Engineer: The site mixes charged side chains, polar groups and exposed leucines, so a binder has to cover greasy patches without stranding a charge. The target is a putative transcriptional regulator from Gammaproteobacteria, possibly just one domain of it, and the binder is a 79-residue minibinder.

The target sequence: MIPKRLKEARLHAKLTQEKLGVLAGLEEATAYSRLSHYENGTHKPTFELVCEFARVLDVPECYFYIVDDQFAQDVLELFRRKKIG

The starting design: MNWEEFKKKLEELKEKLESAETAEEAEKLFGELFKDEVDEEVFEKHEAAEDAVNYYAIELEFTPENKQKLLEKLEKIIA

A model of the two together, with the target as the first chain:
Amino acid sequence: MIPKRLKEARLHAKLTQEKLGVLAGLEEATAYSRLSHYENGTHKPTFELVCEFARVLDVPECYFYIVDDQFAQDVLELFRRKKIG
Amino acid sequence: MNWEEFKKKLEELKEKLESAETAEEAEKLFGELFKDEVDEEVFEKHEAAEDAVNYYAIELEFTPENKQKLLEKLEKIIA
Repeated sequence: MIPKRLKEARLHAKLTQEKLGVLAGLEEATAYSRLSHYENGTHKPTFELVCEFARVLDVPECYFYIVDDQFAQDVLELFRRKKIG
Repeated sequence: MNWEEFKKKLEELKEKLESAETAEEAEKLFGELFKDEVDEEVFEKHEAAEDAVNYYAIELEFTPENKQKLLEKLEKIIA
């Protein structure tokens, strides 16, 4: 999982690290700490947890794994257009 | 939380961080103080504080020098 994709999607959704973690099913007592380490890259979330982030943030799971910035953005825009249209 | 509540919690964070010696203590303090949802008007300031703690306490080693830099960043957010 690419940490900056998680941060970008979280900021777009206007969620704090604590709130995202709680919505994704993490315990309230540890949600902030775990999210900060995922966004910093010191810990890696399981794929199952990444799927919960994708659900909460309304992005495709693959977004978190695309290295090329422009392609990641293109995929995200396509995803959003299909969901609206 | 509104701006007045946010400011009070950030001042409390600064005060308690002075005695924090480890990254784990700093993480715990931030997480305990900022559990509540923030109002839209506060969100940007909250993210600045969150980024500062993430950077100076978690990404970097939580040295006395980096703690001082963290405290300075938090002070600018209040001002």

Analyst: All the structures and binding effects we discuss are computed, not measured.

Engineer: The binder's Glu59, in its third helix, rests against the target's Asn40. Should I expect Glu59Gln to boost binding?

Analyst: Yes, a boost is likely, and this becomes the running best. Gln59 keeps the packing and hydrogen-bonds to Asn40, perhaps because an amide can donate as well as accept, while a carboxylate only accepts. The binder's Ile58 and Asn54 also reach Asn40, though Asn54 gives up its hydrogen bond to the target's Tyr32.

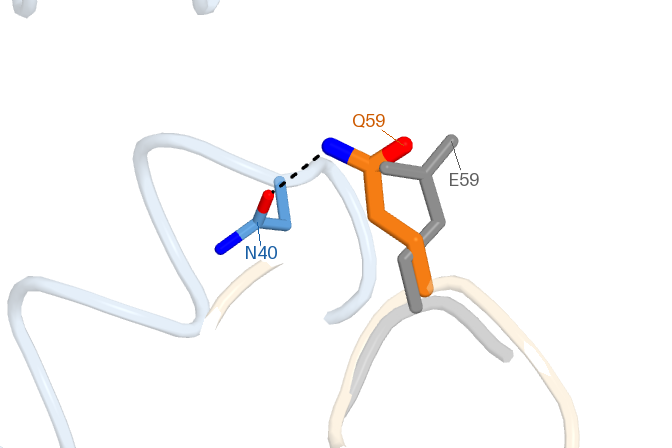
Glu59Gln beside the target's Asn40, with the old side chain gray, the new one orange and target residues blue. Dashes in these pictures mark polar contacts in a single prediction; only those that persist from model to model count as bonds in the text.

Engineer: Leu29, in the binder's second helix, has no lasting contact with the target. Tell me whether Leu29Ile affects binding.

Analyst: It seems to: predicted binding improves, so we keep it. Ile29 also stays off the target. The binder's Glu27 loses packing against the target's Tyr32 and Ser33, and the binder's Lys35 loses a salt bridge to the target's Glu18. None of that explains the gain.

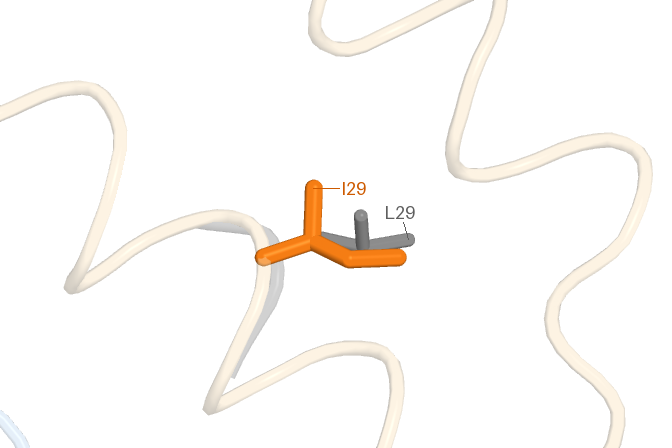
Leu29Ile, with no target residue near enough to draw.

Engineer: Leu74, in the binder's fourth helix, also lies clear of the target. Sort Leu74Phe into one of three bins: stronger binder, weaker binder, or no change.

Analyst: Weaker binder, by prediction, so leucine stays. Phe74 makes no steady contact either. The ring may fit the binder's own fold less well, but the interface offers no explanation.

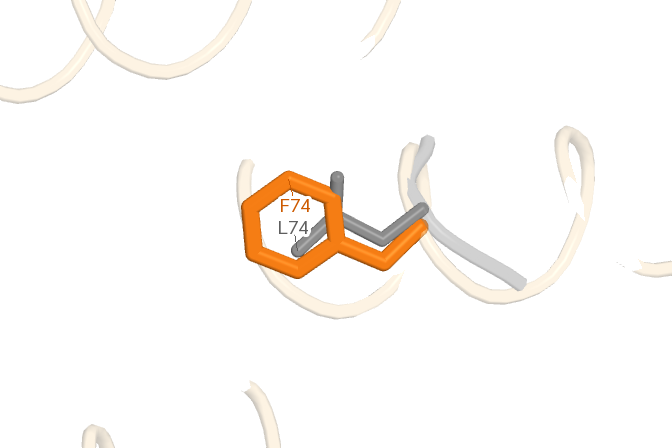
Leu74Phe, with no target residue close enough to show.

Engineer: In the third helix, the binder's Glu47 and Glu50 both form salt bridges with the target's Arg10. Glu47 also touches Leu11, while Glu50 lies against Gln17 and hydrogen-bonds to its backbone. Should I expect Glu47Trp/Glu50Asn to help?

Analyst: No, expect a steep decline, and the pair is dropped. The variant has no reliable modelled position on the target. Removing both acids near Arg10 while adding a large ring could be responsible, but the two substitutions can't be separated here.

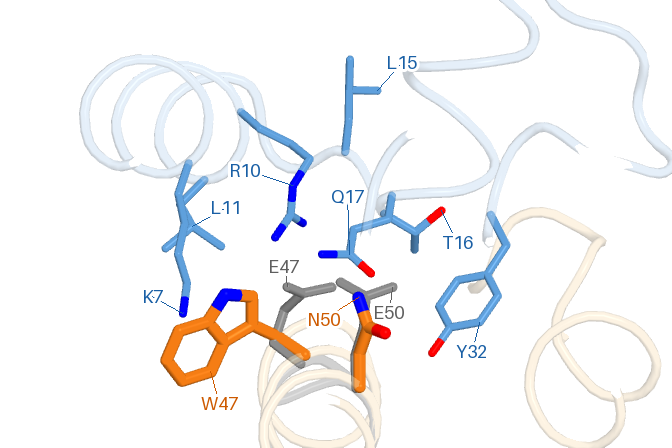
Glu47Trp/Glu50Asn laid onto the earlier design's pose, near the target's Arg10, Leu11 and Gln17.

Engineer: Phe34, in the binder loop after the second helix, just grazes the target's Glu18. Does Phe34Leu affect binding?

Analyst: It seems to: predicted binding weakens sharply, so phenylalanine stays. Leu34 has no persistent target contact. Losing so faint a touch hardly explains the drop, and the ring may instead support the loop's shape.

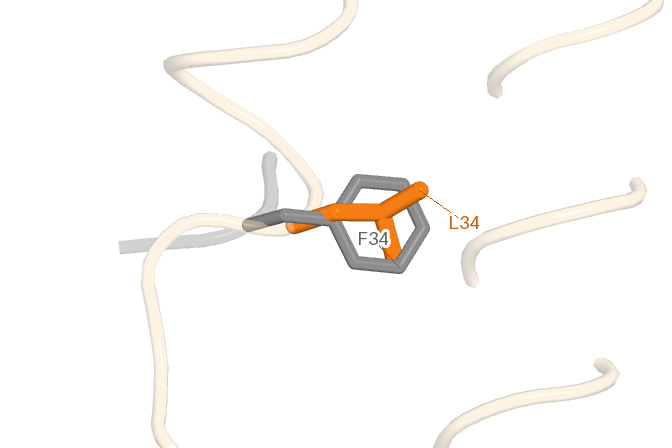
Phe34Leu, with no target residue within drawing range.

Engineer: The binder's Glu27, in the second helix, hydrogen-bonds to the target's Ser33 and His37 and leans on the histidine. Which bin for Glu27Gln: stronger, weaker or unchanged?

Analyst: Weaker in the prediction, and it is set aside. Gln27 instead touches the target's Tyr32 and hydrogen-bonds to Ser36, while the binder's Ile58 picks up His37. At glutamine's length, the new arrangement apparently doesn't repay the bonds given up.

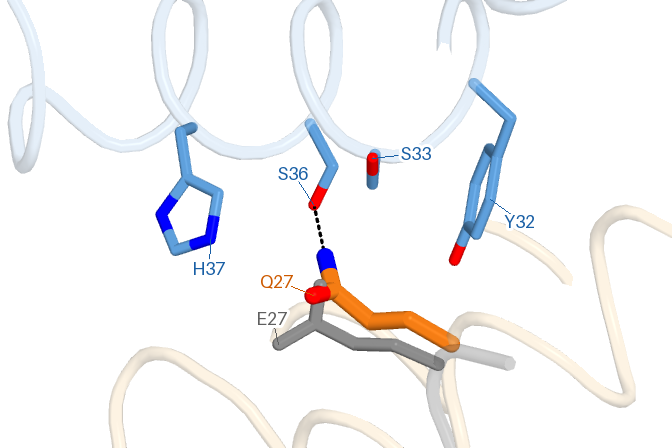
Glu27Gln among the target's Tyr32, Ser33, Ser36 and His37.

Engineer: Val53, in the binder's third helix, only brushes the target's Tyr32. Should I expect a boost from Val53Trp?

Analyst: No, expect a large decline, so valine stays. The complex no longer has a convincing predicted arrangement. A light contact needn't mean spare room, and the indole probably crowds Tyr32 or the binder itself.

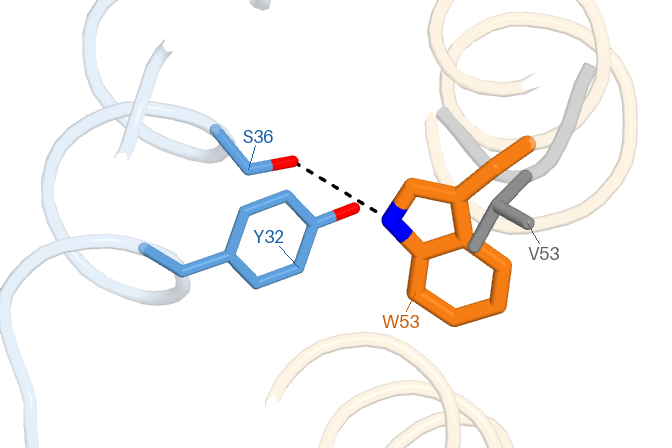
Val53Trp near the target's Tyr32 and Ser36.

Engineer: Next door, the binder's Asn54 hydrogen-bonds to the target's Gln17. Tell me whether Asn54Tyr affects binding.

Analyst: It seems to: computed binding weakens greatly, and we keep asparagine. No trustworthy pose emerges. A compact amide likely suits this polar spot, where a long, rigid ring would struggle to fit and make the same bond.

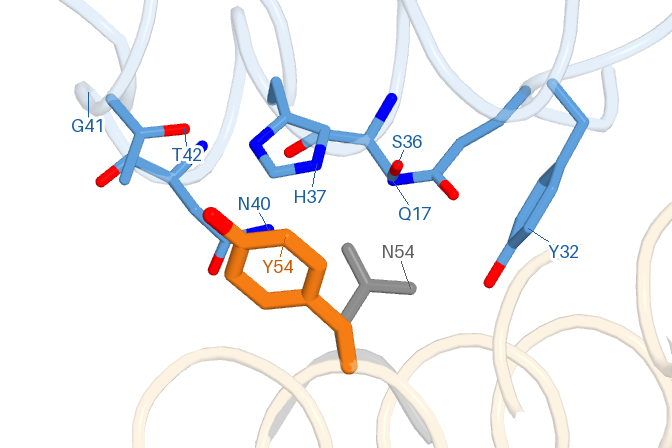
Asn54Tyr laid onto the earlier design's pose, with the target's Gln17, Tyr32, Ser36, His37 and Asn40.

Engineer: The binder's Glu47 still pairs with the target's Arg10 and touches Leu11, and its Gln59 bonds to and rests on Asn40. Sort Glu47Tyr/Gln59Met: stronger, weaker or no change.

Analyst: Much weaker, as modelled, so neither is kept. The binder's placement becomes uncertain. Tyrosine may be too bulky near Leu11, and methionine lacks the amide that met Asn40. Either or both could be at fault.

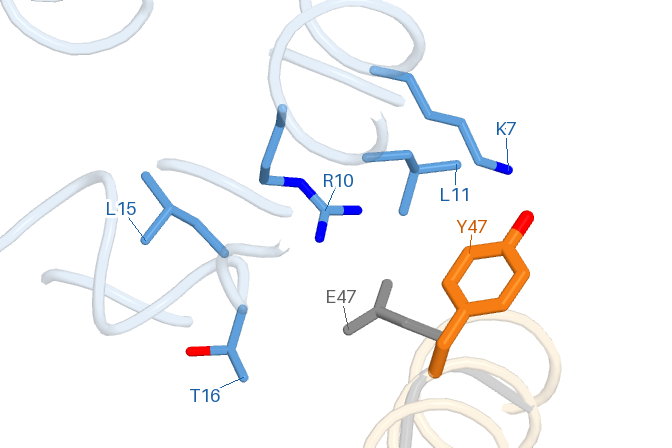
The Glu47Tyr substitution near the target's Lys7, Arg10, Leu11 and Leu15.

Engineer: Take that same Glu47, with its salt bridge to Arg10 and its packing on Leu11. Should I expect Glu47Thr alone to boost binding?

Analyst: Yes, a boost is likely, and it joins the running best. Thr47 makes only a glancing contact with Leu11, so this salt bridge is dispensable. A small neutral residue may sit more comfortably beside the leucine, while the binder's Glu50 still serves Arg10.

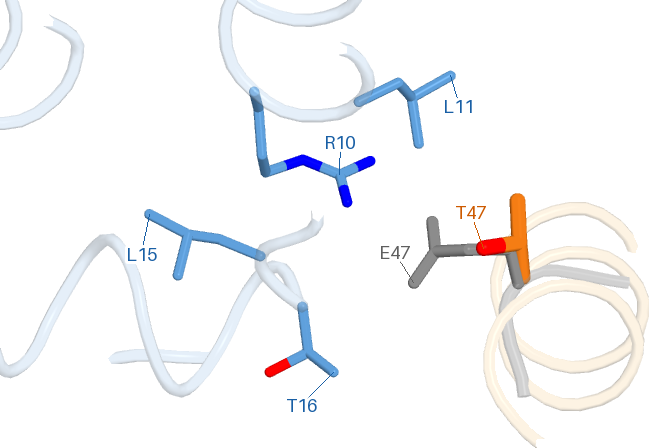
Glu47Thr beside the target's Arg10, Leu11, Leu15 and Thr16.

Engineer: The binder's Glu50 pairs with the target's Arg10, packs against Gln17 and bonds to its backbone. Does Glu50Lys affect binding?

Analyst: It seems to: predicted binding falls steeply, and the variant is discarded. It has no dependable docked structure. Lysine would face Arg10 with a like charge, and it cannot accept a backbone hydrogen bond as a carboxylate can.

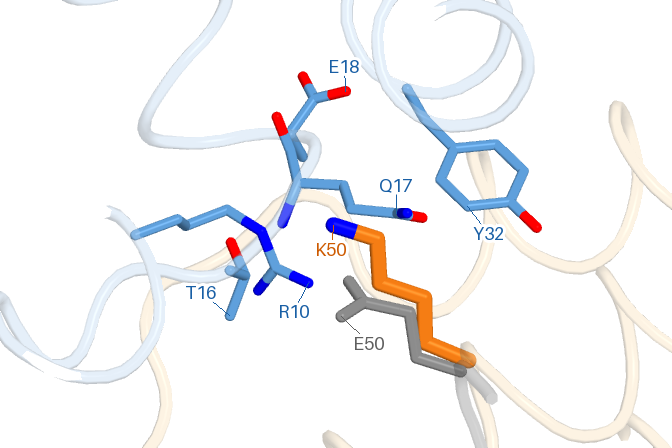
Glu50Lys laid onto the earlier design's pose, near the target's Arg10, Thr16 and Gln17.

Engineer: Starting again from Glu50 and its links to Arg10 and Gln17, which bin does Glu50Met go in?

Analyst: A far weaker binder, by prediction, so glutamate stays. Again the pose is unresolved. Methionine is similar in length and uncharged, so repulsion can't be the whole story. The carboxylate itself seems to be needed, which also fits the earlier variant containing Glu50Asn.

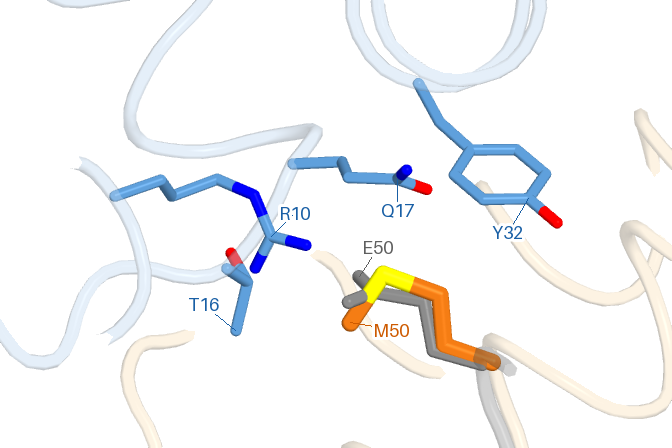
Glu50Met with the target's Arg10, Thr16, Gln17 and Tyr32.

Engineer: In the running best, the binder's loop residue Lys35 lies against the target's Glu28. Should I expect Lys35Pro to help?

Analyst: No, expect a severe decline, and lysine is retained. Pro35 holds no steady contact with the target. It removes a positive charge near an acidic patch and restricts the backbone, and either could plausibly hurt.

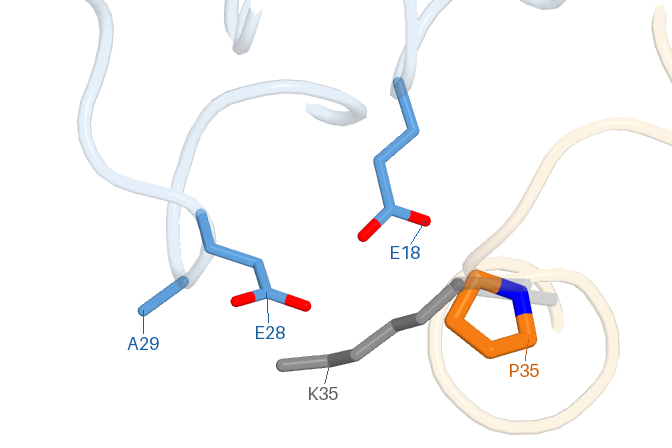
Lys35Pro near the target's Glu18, Glu28 and Ala29.

Engineer: The binder's Glu27 hydrogen-bonds to the target's Ser33 and His37, and its Gln59 bonds to and packs against Asn40. Tell me whether Glu27Asn/Gln59Asn affects binding.

Analyst: It seems to: predicted binding improves, and both go forward. Asn27 rests on the target's Tyr32 and hydrogen-bonds to it and to Ser36. Asn59 keeps the bond to Asn40 without the packing. The binder's Asn54 regains its bond to Tyr32, and Ile58 meets Ser36. Shorter amides may let the surfaces settle closer, which would fit glutamine's poorer showing at 27, but neither substitution can take the credit alone.

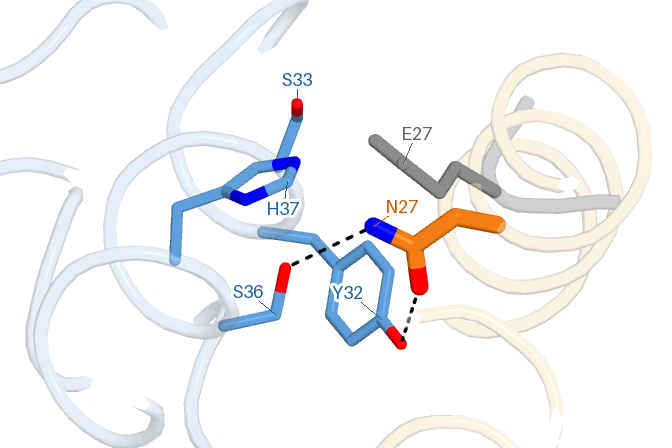
The Glu27Asn substitution among the target's Tyr32, Ser33, Ser36 and His37.

Engineer: Gly31, in the binder's second helix, is just within reach of the target's Tyr32. Sort Gly31Glu: stronger, weaker or no change.

Analyst: Much weaker in the prediction, so glycine stays. Glu31 hydrogen-bonds to the backbone of the target's Thr30, Ala31 and Tyr32, and packs against Thr30 and Tyr32. But it sits near the target's Glu18, and the binder's Asn27 loses its bond to Ser36. Repulsion and crowding probably outweigh the added contacts.

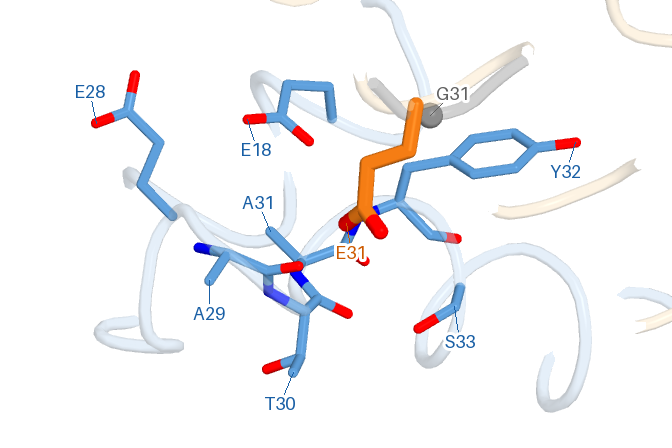
Gly31Glu near the target's Glu18, Thr30, Ala31 and Tyr32.

Engineer: The binder's Lys35 now forms a salt bridge with the target's Glu18 and a hydrogen bond to the backbone of Glu28. Should I expect Lys35Glu to boost binding?

Analyst: No, expect a decline, and the running best stands. Glu35 loses those interactions and brings its negative charge close to Glu28, while the binder's Ile58 slips off the target's His37. Along with the proline variant, this suggests that the acidic patch prefers a positive partner.

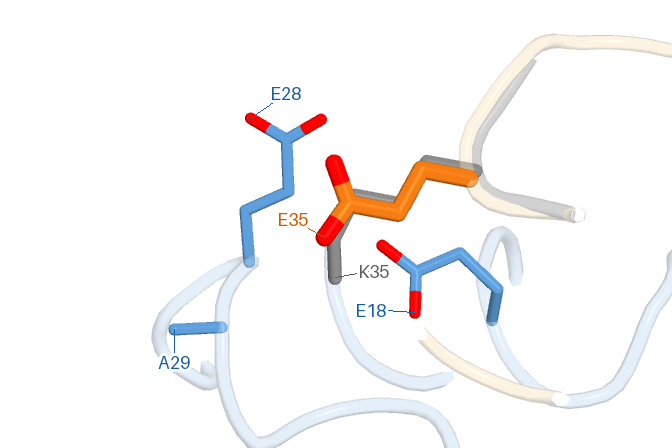
Lys35Glu beside the target's Glu18, Glu28 and Ala29.

Engineer: Which design comes out best overall?

Analyst: The one carrying Glu27Asn/Leu29Ile/Glu47Thr/Glu59Asn. It is predicted to bind far better than the start, with a confidently modelled interface.

Its sequence: MNWEEFKKKLEELKEKLESAETAEEANKIFGELFKDEVDEEVFEKHTAAEDAVNYYAINLEFTPENKQKLLEKLEKIIA

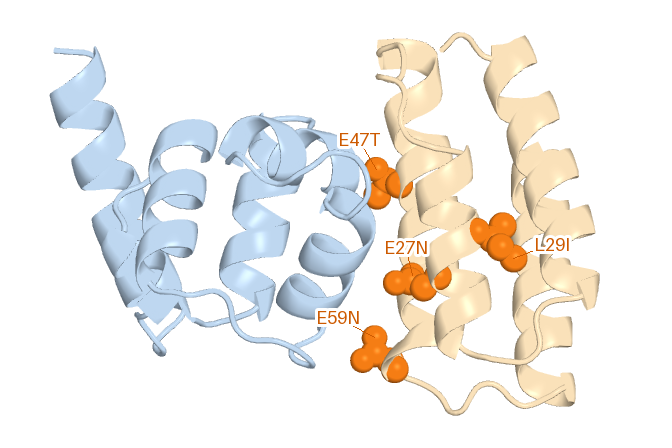
The whole final complex, with the target pale blue, the binder pale orange and side chains that differ from the start as orange spheres.

Engineer: So what does this target want from a binder?

Analyst: The predictions favor charges matched patch by patch. The binder needs an acid at 50 for the target's Arg10 and the Gln17 backbone, and does best with lysine at 35 facing Glu18 and Glu28. Its Glu37, Glu40 and Asp51 pair with the target's Lys19, Lys14 and Lys7, though no variant tests them.

On the polar face they favor short amides in the binder: Asn27 for Tyr32 and Ser36, Asn54 for Gln17, Tyr32 and Asn40, and Asn59 for Asn40. The modelled packing, also untested, comes from the binder's Phe43 on Leu11, Lys14 and Leu15, Phe30 on Tyr32, His46 on Thr16, and Ile58 on Ser36, His37 and Asn40.

They also favor keeping the binder small at 31, 47 and 53, and retaining Ile29, Phe34 and Leu74 despite little or no target contact. Avoid large rings at 53 and 54, and probably at 47, along with proline at 35, acids at 31 or 35, and any loss of the carboxylate at 50.